# Nanobody mutations at a helical surface of YmgB/AriR

A positively charged lysine stands at one end of a hydrophobic, helical patch on the biofilm development protein YmgB/AriR, the target of this nanobody. All structures are modelled, and every effect on binding comes from computation rather than experiment.

Target sequence: MSQINSVELGGSRFNSTVYISESDVIQDIKIELASSGRLVNNKAIMIKLLERLETEKDVVQSDIFRNALEHVVYRTPDDLI

Starting nanobody: EVQLVESGGGVVQPGGSLRLSCAASGSVYNIQISAWYRQAPGKQRELVALIFLNGYIISADSVKGRFTISRVNAKDTVYLQMNSLRPEDTALYYCYMYDEIGLGDIDYWGQGTLVTVSS

Folding the sequences together gives this model.
């Protein structure tokens, strides 16, 4: 149960997923990349995190996405970039 | 084959400024991320600043307010403007670009340009 999925019916959220942790959103992005046949690497994850951050309106979710993005950027070894 | 060519490194006094530039030689496809890294003697390579294609920037806390990364939209060139330089900024500075090609990718690294800040 690394993530919480919800269906919003006229609520404040338009996304079906509410993330509690940075690792949850990163894991979902890895699944998304793999499902689309894309390489699963830190740079692809960064790009997906930025896409979510740019469209997210909820402050708590935005903070999770921003922190995840910075974490991936600063933890990426130069050889993995 | 694509190679990144860095320039602009040199010796400068504390408080001085330098502008690093990096250009890709050859055909690139879709550069999504450009960055500058640095490595000082005896230390691990660290991110200095990174810019995404849409202009979003992430910079190391140690350089915020002093260093500015930028890119030229019509060219595959990235710059690092370094102001208020300190001795601890002395390092070999590497250019990096991430090229997204269809479902795959390519990483490009420069050979590095030396920046020395000495009193």
């Amino acid at each position: 149960m690394s993530q919480i999925n919800s269906v919003e019916l006229g609520g404040s959220r338009f996304n079906s997923t509410v993330y509690i942790s940075e690792s949850d959103v990163i894991q979902d992005i890895k699944i998304e990349l793999a499902s689309s046949g894309r390489l699963v690497n830190n740079k692809a994850i960064m790009i997906k995190l930025l896409e979510r951050l740019e469209t997210e309106k909820d402050v708590v979710q935005s903070d999770i996405f921003r922190n995840a993005l910075e974490h991936v950027v600063y933890r990426t070894p130069d050889d993995l970039i | 084959e694509v190679q990144l060519v860095e320039s602009g490194g040199g010796v400068v006094q504390p408080g001085g400024s330098l502008r690093l530039s990096c250009a890709a030689s050859g055909s690139v496809y879709n550069i999504q991320i450009s960055a500058w890294y640095r490595q000082a003697p005896g230390k691990q390579r660290e991110l200095v600043a990174l810019i995404f294609l849409n202009g979003y920037i992430i910079s190391a806390d140690s350089v915020k307010g002093r260093f500015t990364i930028s890119r030229v939209n019509a060219k595959d060139t990235v710059y690092l403007q370094m102001n208020s330089l300190r001795p601890e900024d002395t390092a070999l500075y590497y250019c990096y670009m991430y090229d997204e090609i269809g479902l795959g990718d390519i990483d490009y690294w420069g050979q590095g340009t030396l920046v020395t800040v000495s009193s």

Numbering is sequential along each chain and follows no antibody scheme. The nanobody's CDR2 lies across target Leu50, Leu69 and Val73, while CDR1 and CDR3 meet Ile47 and that lysine, Lys43. CDR3 also reaches the target loop carrying Arg38. Each round mutates the best design so far, called the reference, and is compared with it.

## Round 1: I33M and Y96I

Together, I33M in CDR1 and Y96I in CDR3 are predicted to impair binding severely. In the reference, binder Ile33 rests against target Lys43 and Ile47, and binder Tyr96 grazes Lys43. The variant cannot be placed reliably on the target, and neither mutation can be singled out.

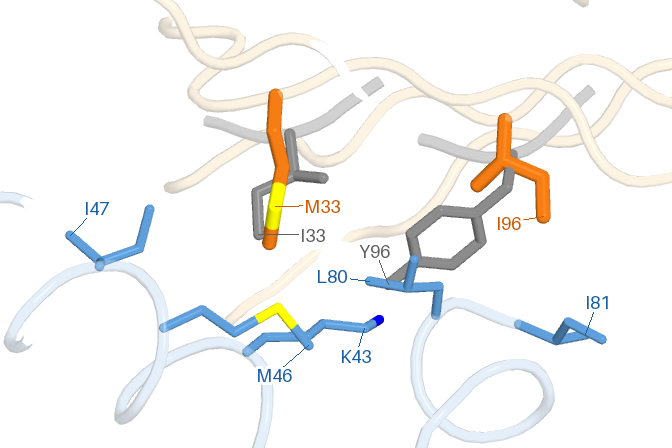
I33M and Y96I near target Lys43, Met46 and Ile47, with old side chains gray, new ones orange and target residues blue. In every panel, a dashed line is a polar contact in that particular model; the text goes by what most predictions agree on, which may be fewer bonds.

## Round 2: Y56L

Y56L in CDR2 makes predicted binding much weaker. Binder Tyr56 covers target Leu50, Leu53 and Leu69, whereas the leucine variant has no dependable binding mode. Hydrophobicity alone seems insufficient, perhaps because leucine lacks the ring's reach.

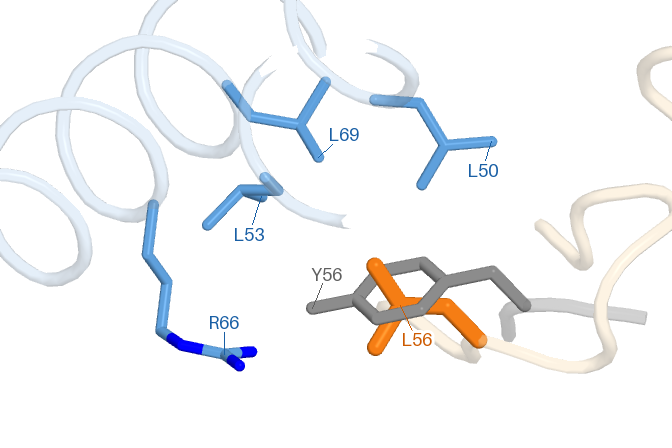
Y56L beside target Leu50, Leu53, Arg66 and Leu69.

## Round 3: L53K and E100Q

With L53K in CDR2 and E100Q in CDR3, the modelled interface improves. Binder position 53 makes no persistent contact with either side chain. Binder Gln100 lies against target Ile47, giving up the glutamate's salt bridge to Arg38. That arginine loses contact with binder Leu103 but hydrogen-bonds to the backbone of binder Gly102. The mutations share the credit, and both enter the reference.

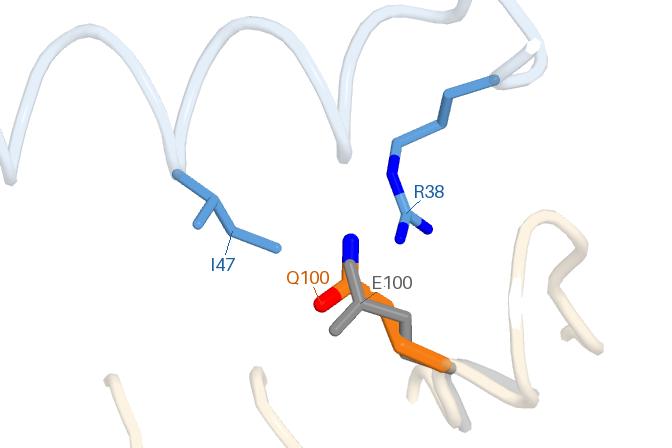
E100Q with target Arg38 and Ile47.

## Round 4: Y96E

The CDR3 mutation Y96E is predicted to improve binding. Binder Tyr96 merely leans on target Lys43, whereas glutamate forms a salt bridge with it, and this charge pairing probably explains the gain. Binder Asp105 also trades its hydrogen bond with target Asn41 for a salt bridge with Arg38. Y96E is carried forward.

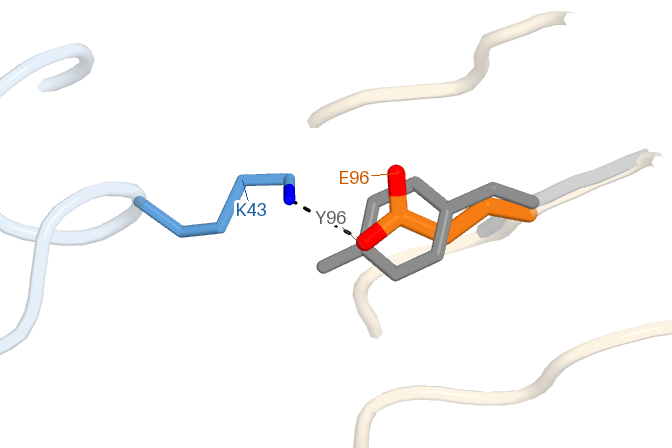
Y96E next to target Lys43.

## Round 5: Q100W

Q100W leaves predicted binding essentially unchanged. Binder Gln100, by now resting on target Arg38, gives way to a ring that also covers Ala44 and Ile47, and binder Phe52 gains contact with Ile47. However, binder Asp105 returns from target Arg38 to Asn41, so the lost salt bridge may offset the added packing. Gln100 stays.

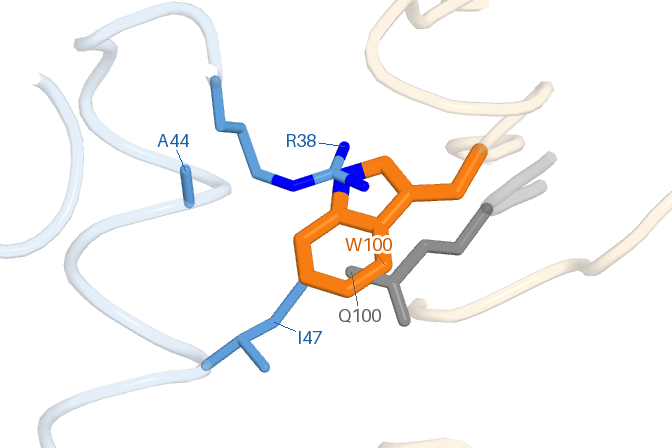
Q100W among target Arg38, Ala44 and Ile47.

## Round 6: D105G

The D105G variant is expected to be a stronger binder. Glycine gives up the salt bridge to target Arg38 and only brushes Leu39, and binder Gln100 also leaves Arg38. In exchange, binder Leu103 forms a backbone-to-backbone hydrogen bond with target Leu39. A small, flexible residue plausibly lets CDR3 settle against the target loop. This variant becomes the reference.

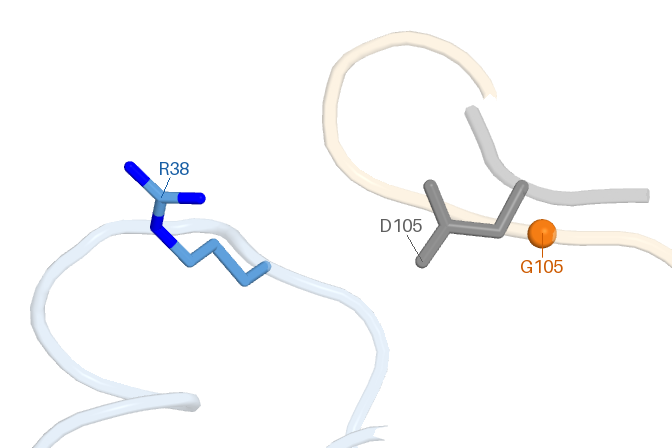
D105G near target Arg38.

## Round 7: N54T

N54T in CDR2 has no appreciable effect on predicted binding. Binder Asn54 hydrogen-bonds to target Glu54, while threonine only skims Glu54 and Leu50. The bond seems to add little, perhaps because water can replace it. The reference keeps asparagine.

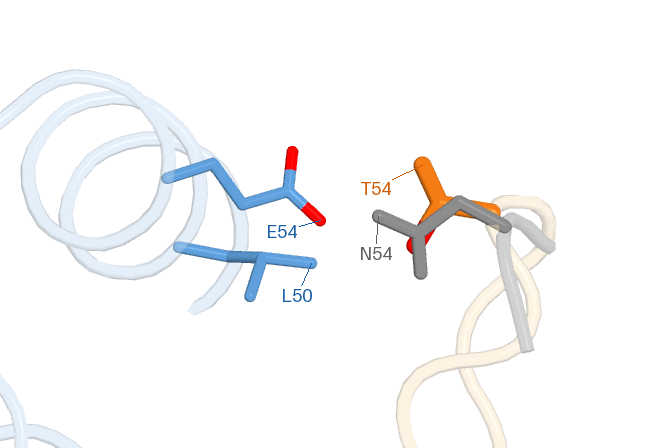
N54T beside target Leu50 and Glu54.

## Round 8: L103G

On introducing L103G, the modelled interface deteriorates. The backbone hydrogen bond to target Leu39 survives, but the binder leucine's contact with Arg38 disappears. Nonpolar packing along the arginine's side chain therefore appears useful, although glycine may also loosen the loop.

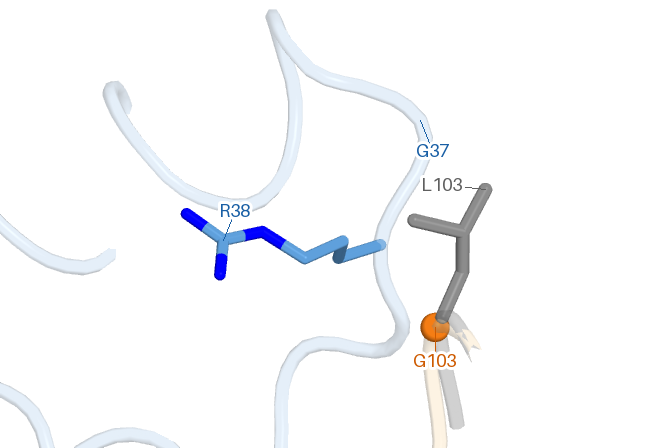
L103G near target Gly37 and Arg38.

## Round 9: D107N

Predicted binding is about the same with D107N in CDR3, which is not adopted. Binder Asp107 forms a salt bridge with target Lys43, whereas asparagine only lightly contacts Lys43 and Asp79. Binder framework residue Tyr37 gains contact with target Pro77. Binder Glu96 may already satisfy the lysine's charge.

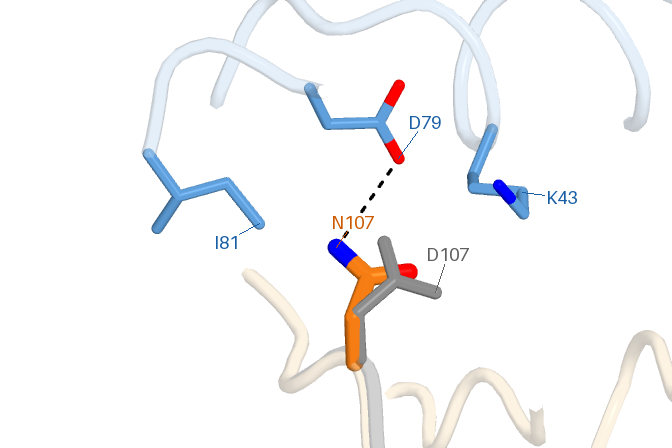
D107N with target Lys43, Asp79 and Ile81.

## Round 10: Q32M

The CDR1 variant Q32M is predicted to bind about as tightly as the reference. Glutamine and methionine both lie against target Ile47, suggesting that their similar length matters more than the polarity of the tip. Binder Gln32 remains.

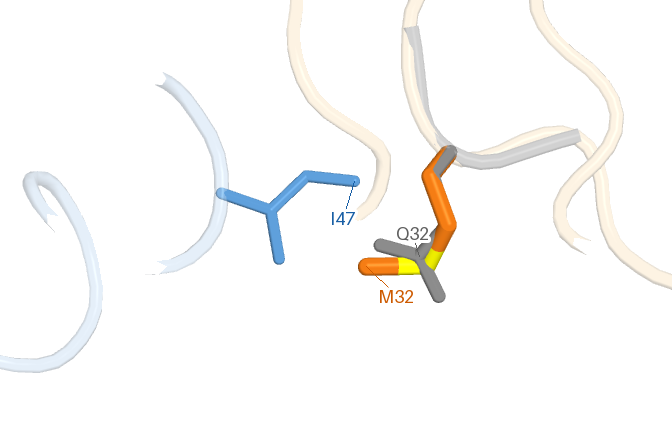
Q32M against target Ile47.

## Round 11: G105R

G105R is expected to give a far weaker binder. Arginine makes fuller contact with target Leu39 than glycine does, but brings its positive charge close to target Arg38. Binder Leu103 also loses its backbone hydrogen bond to Leu39. Repulsion and bulk probably both disturb the fit between the loops.

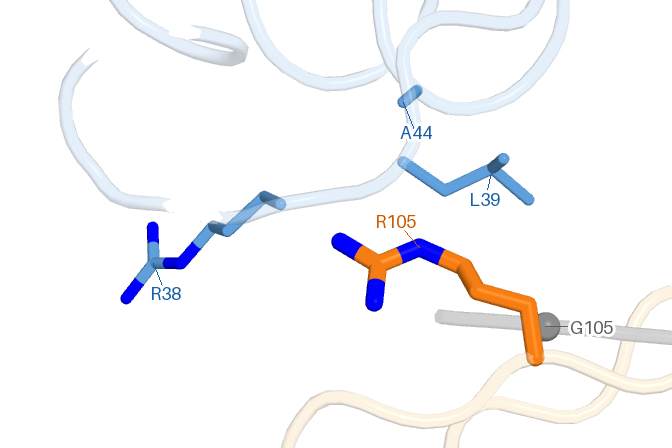
G105R among target Arg38, Leu39 and Ala44.

## Round 12: Y98L

Y98L in CDR3 is predicted to impair binding greatly. Binder Tyr98 lies against target Lys43 and Ile47, and with leucine the complex has no well-defined arrangement. A flat ring probably covers the isoleucine and the lysine's hydrocarbon stem better than a short, branched chain can.

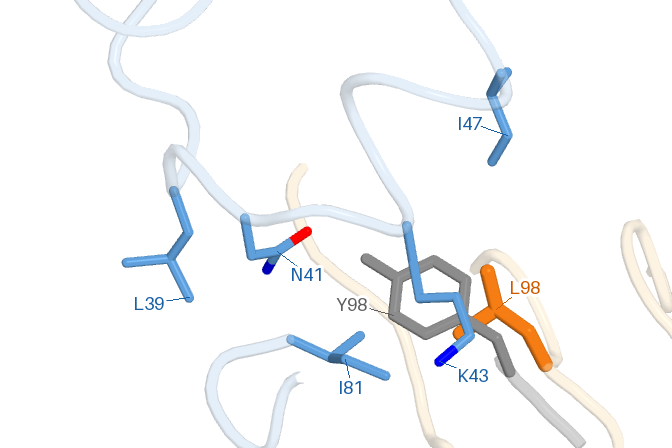
Y98L near target Leu39, Asn41, Lys43 and Ile47.

## Round 13: I58A

With I58A in CDR2, predicted binding is weaker. Binder Ile58 nestles among target Leu69, Val73 and Tyr74, while alanine scarcely reaches Val73 and Tyr74. Binder Phe52 and Tyr56 lose target Leu69 and Leu53, respectively, although binder Tyr37 gains target Pro77. The isoleucine seems to support the surrounding hydrophobic cluster.

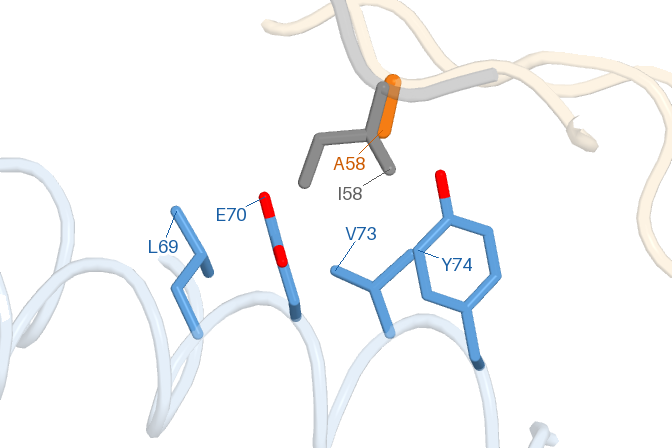
I58A facing target Leu69, Val73 and Tyr74.

## Round 14: Q32F and Y98L

Combining Q32F with Y98L makes the modelled interface deteriorate sharply. Binder Gln32 and Tyr98 both touch target Ile47 in the reference, but the variant yields no trustworthy placement. Y98L does this alone in round 12, so the result shows only that Q32F does not rescue it.

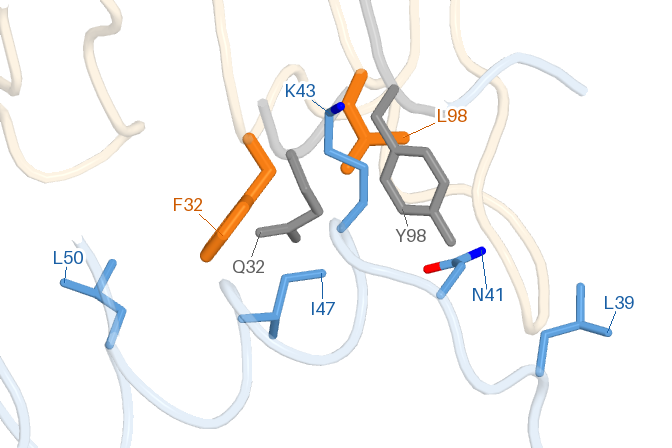
Q32F and Y98L around target Lys43, Ile47 and Leu50.

## Round 15: Y56M and S59W

The CDR2 variant carrying Y56M and S59W is predicted to bind more weakly. Binder Met56 keeps target Leu50 and Leu69 but misses Leu53, while binder Asn54 gains contact with target Leu50. Binder Trp59 preserves the serine's backbone hydrogen bond to target Tyr74. Reduced coverage at position 56 would agree with round 2, but the tryptophan may also contribute.

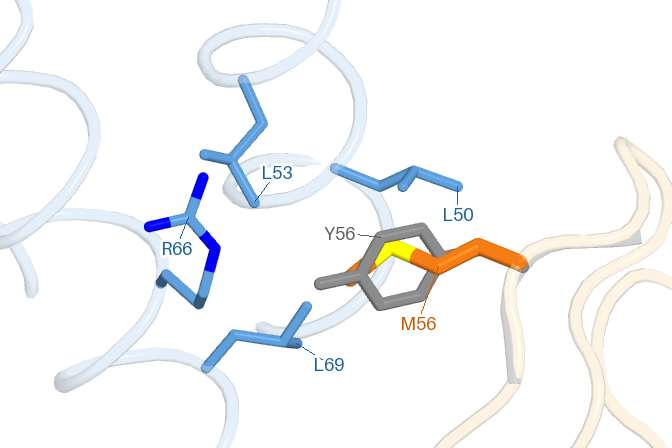
Y56M beside target Leu50, Leu53, Arg66 and Leu69.

## Round 16: E96Y

Restoring the original tyrosine through E96Y is predicted to impair binding. The salt bridge from binder Glu96 to target Lys43 gives way to a glancing contact. This mirrors round 4 and supports a preference for negative charge here.

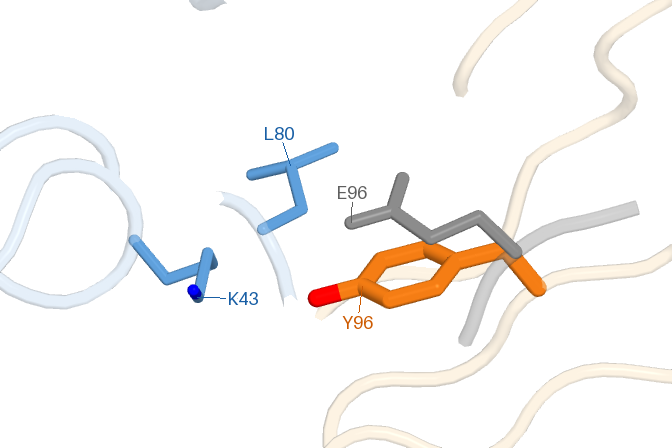
E96Y with target Lys43 and Leu80.

## Round 17: G104F

G104F in CDR3 is expected to produce a weaker binder. Like glycine, phenylalanine makes only marginal contact with target Leu39, and binder Phe52 loses target Leu69. The local contacts do not explain the result, though the loop may need glycine's flexibility.

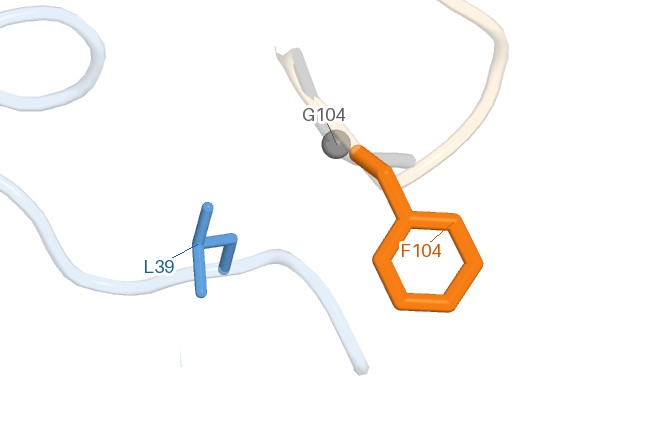
G104F near target Leu39.

## Round 18: F52Y

Predicted binding is far weaker after F52Y in CDR2. Binder Phe52 sits among target Met46, Leu50 and Leu69, whereas tyrosine keeps Leu50 and exchanges the others for Ile47. Binder Tyr56 loses target Leu53, and binder Asn54 gains packing against target Glu54. The hydroxyl probably fits poorly in this nonpolar hollow and displaces the ring.

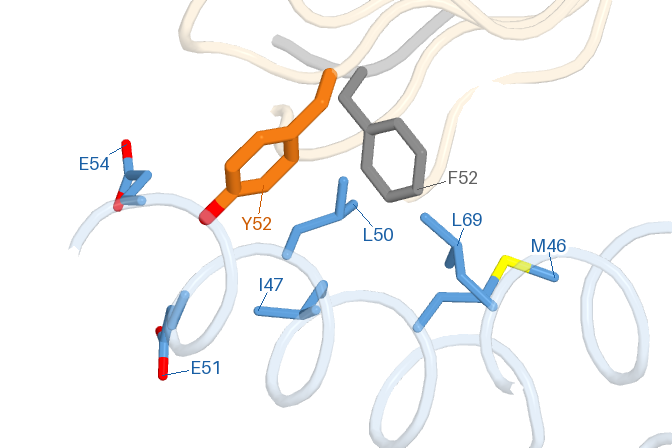
F52Y among target Met46, Ile47, Leu50 and Leu69.

## Round 19: F52V

F52V is predicted to impair binding severely. Without the binder ring against target Met46, Leu50 and Leu69, no convincing complex emerges. Valine is presumably too small, which together with round 18 suggests that this position needs both size and a nonpolar tip.

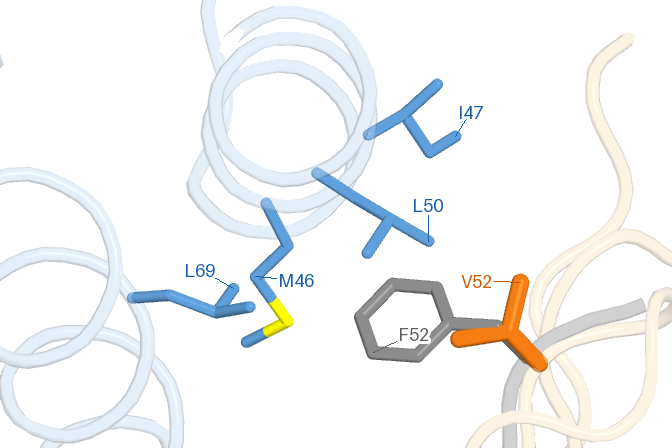
F52V, with the variant laid onto the reference's pose, near target Met46, Ile47, Leu50 and Leu69.

## The final design and the target's preferences

The best design overall comes from round 6 and carries L53K, Y96E, E100Q and D105G. It has a confidently modelled interface and is predicted to bind much more tightly than the starting nanobody.

Final sequence: EVQLVESGGGVVQPGGSLRLSCAASGSVYNIQISAWYRQAPGKQRELVALIFKNGYIISADSVKGRFTISRVNAKDTVYLQMNSLRPEDTALYYCEMYDQIGLGGIDYWGQGTLVTVSS

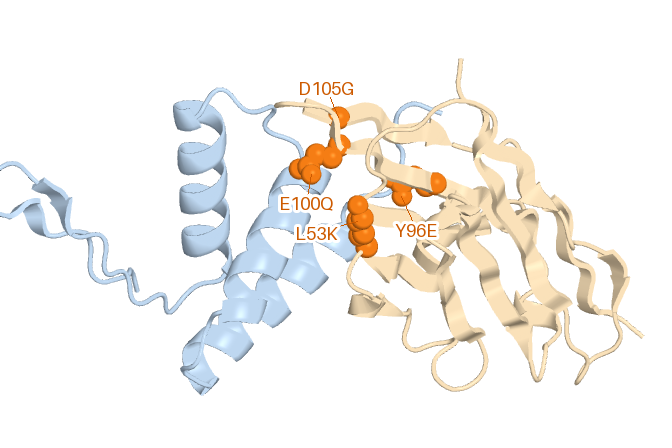
The final complex, with the target pale blue, the binder pale orange and side chains that differ from the start as orange spheres.

The predictions favor a closely fitted hydrophobic core in CDR2: binder Phe52 against target Met46, Leu50 and Leu69, Tyr56 across the target leucines, and Ile58 beside Val73 and Tyr74. Around target Lys43 and Ile47, they favor the ring of binder Tyr98 and the negative charge of Glu96. At the target's Arg38–Leu39 loop, they favor a nonpolar binder Leu103 followed by glycines at 104 and 105, with a backbone hydrogen bond joining the loops.

Binder positions 32, 54, 100 and 107 tolerate the single mutations tried, so not every hydrogen bond or salt bridge appears necessary. The changes to avoid, by these predictions, are smaller side chains at binder positions 52, 56, 58, 98 and 103, a hydroxyl on the ring at 52, bulk at 104, and a large, positive side chain at 105 next to target Arg38.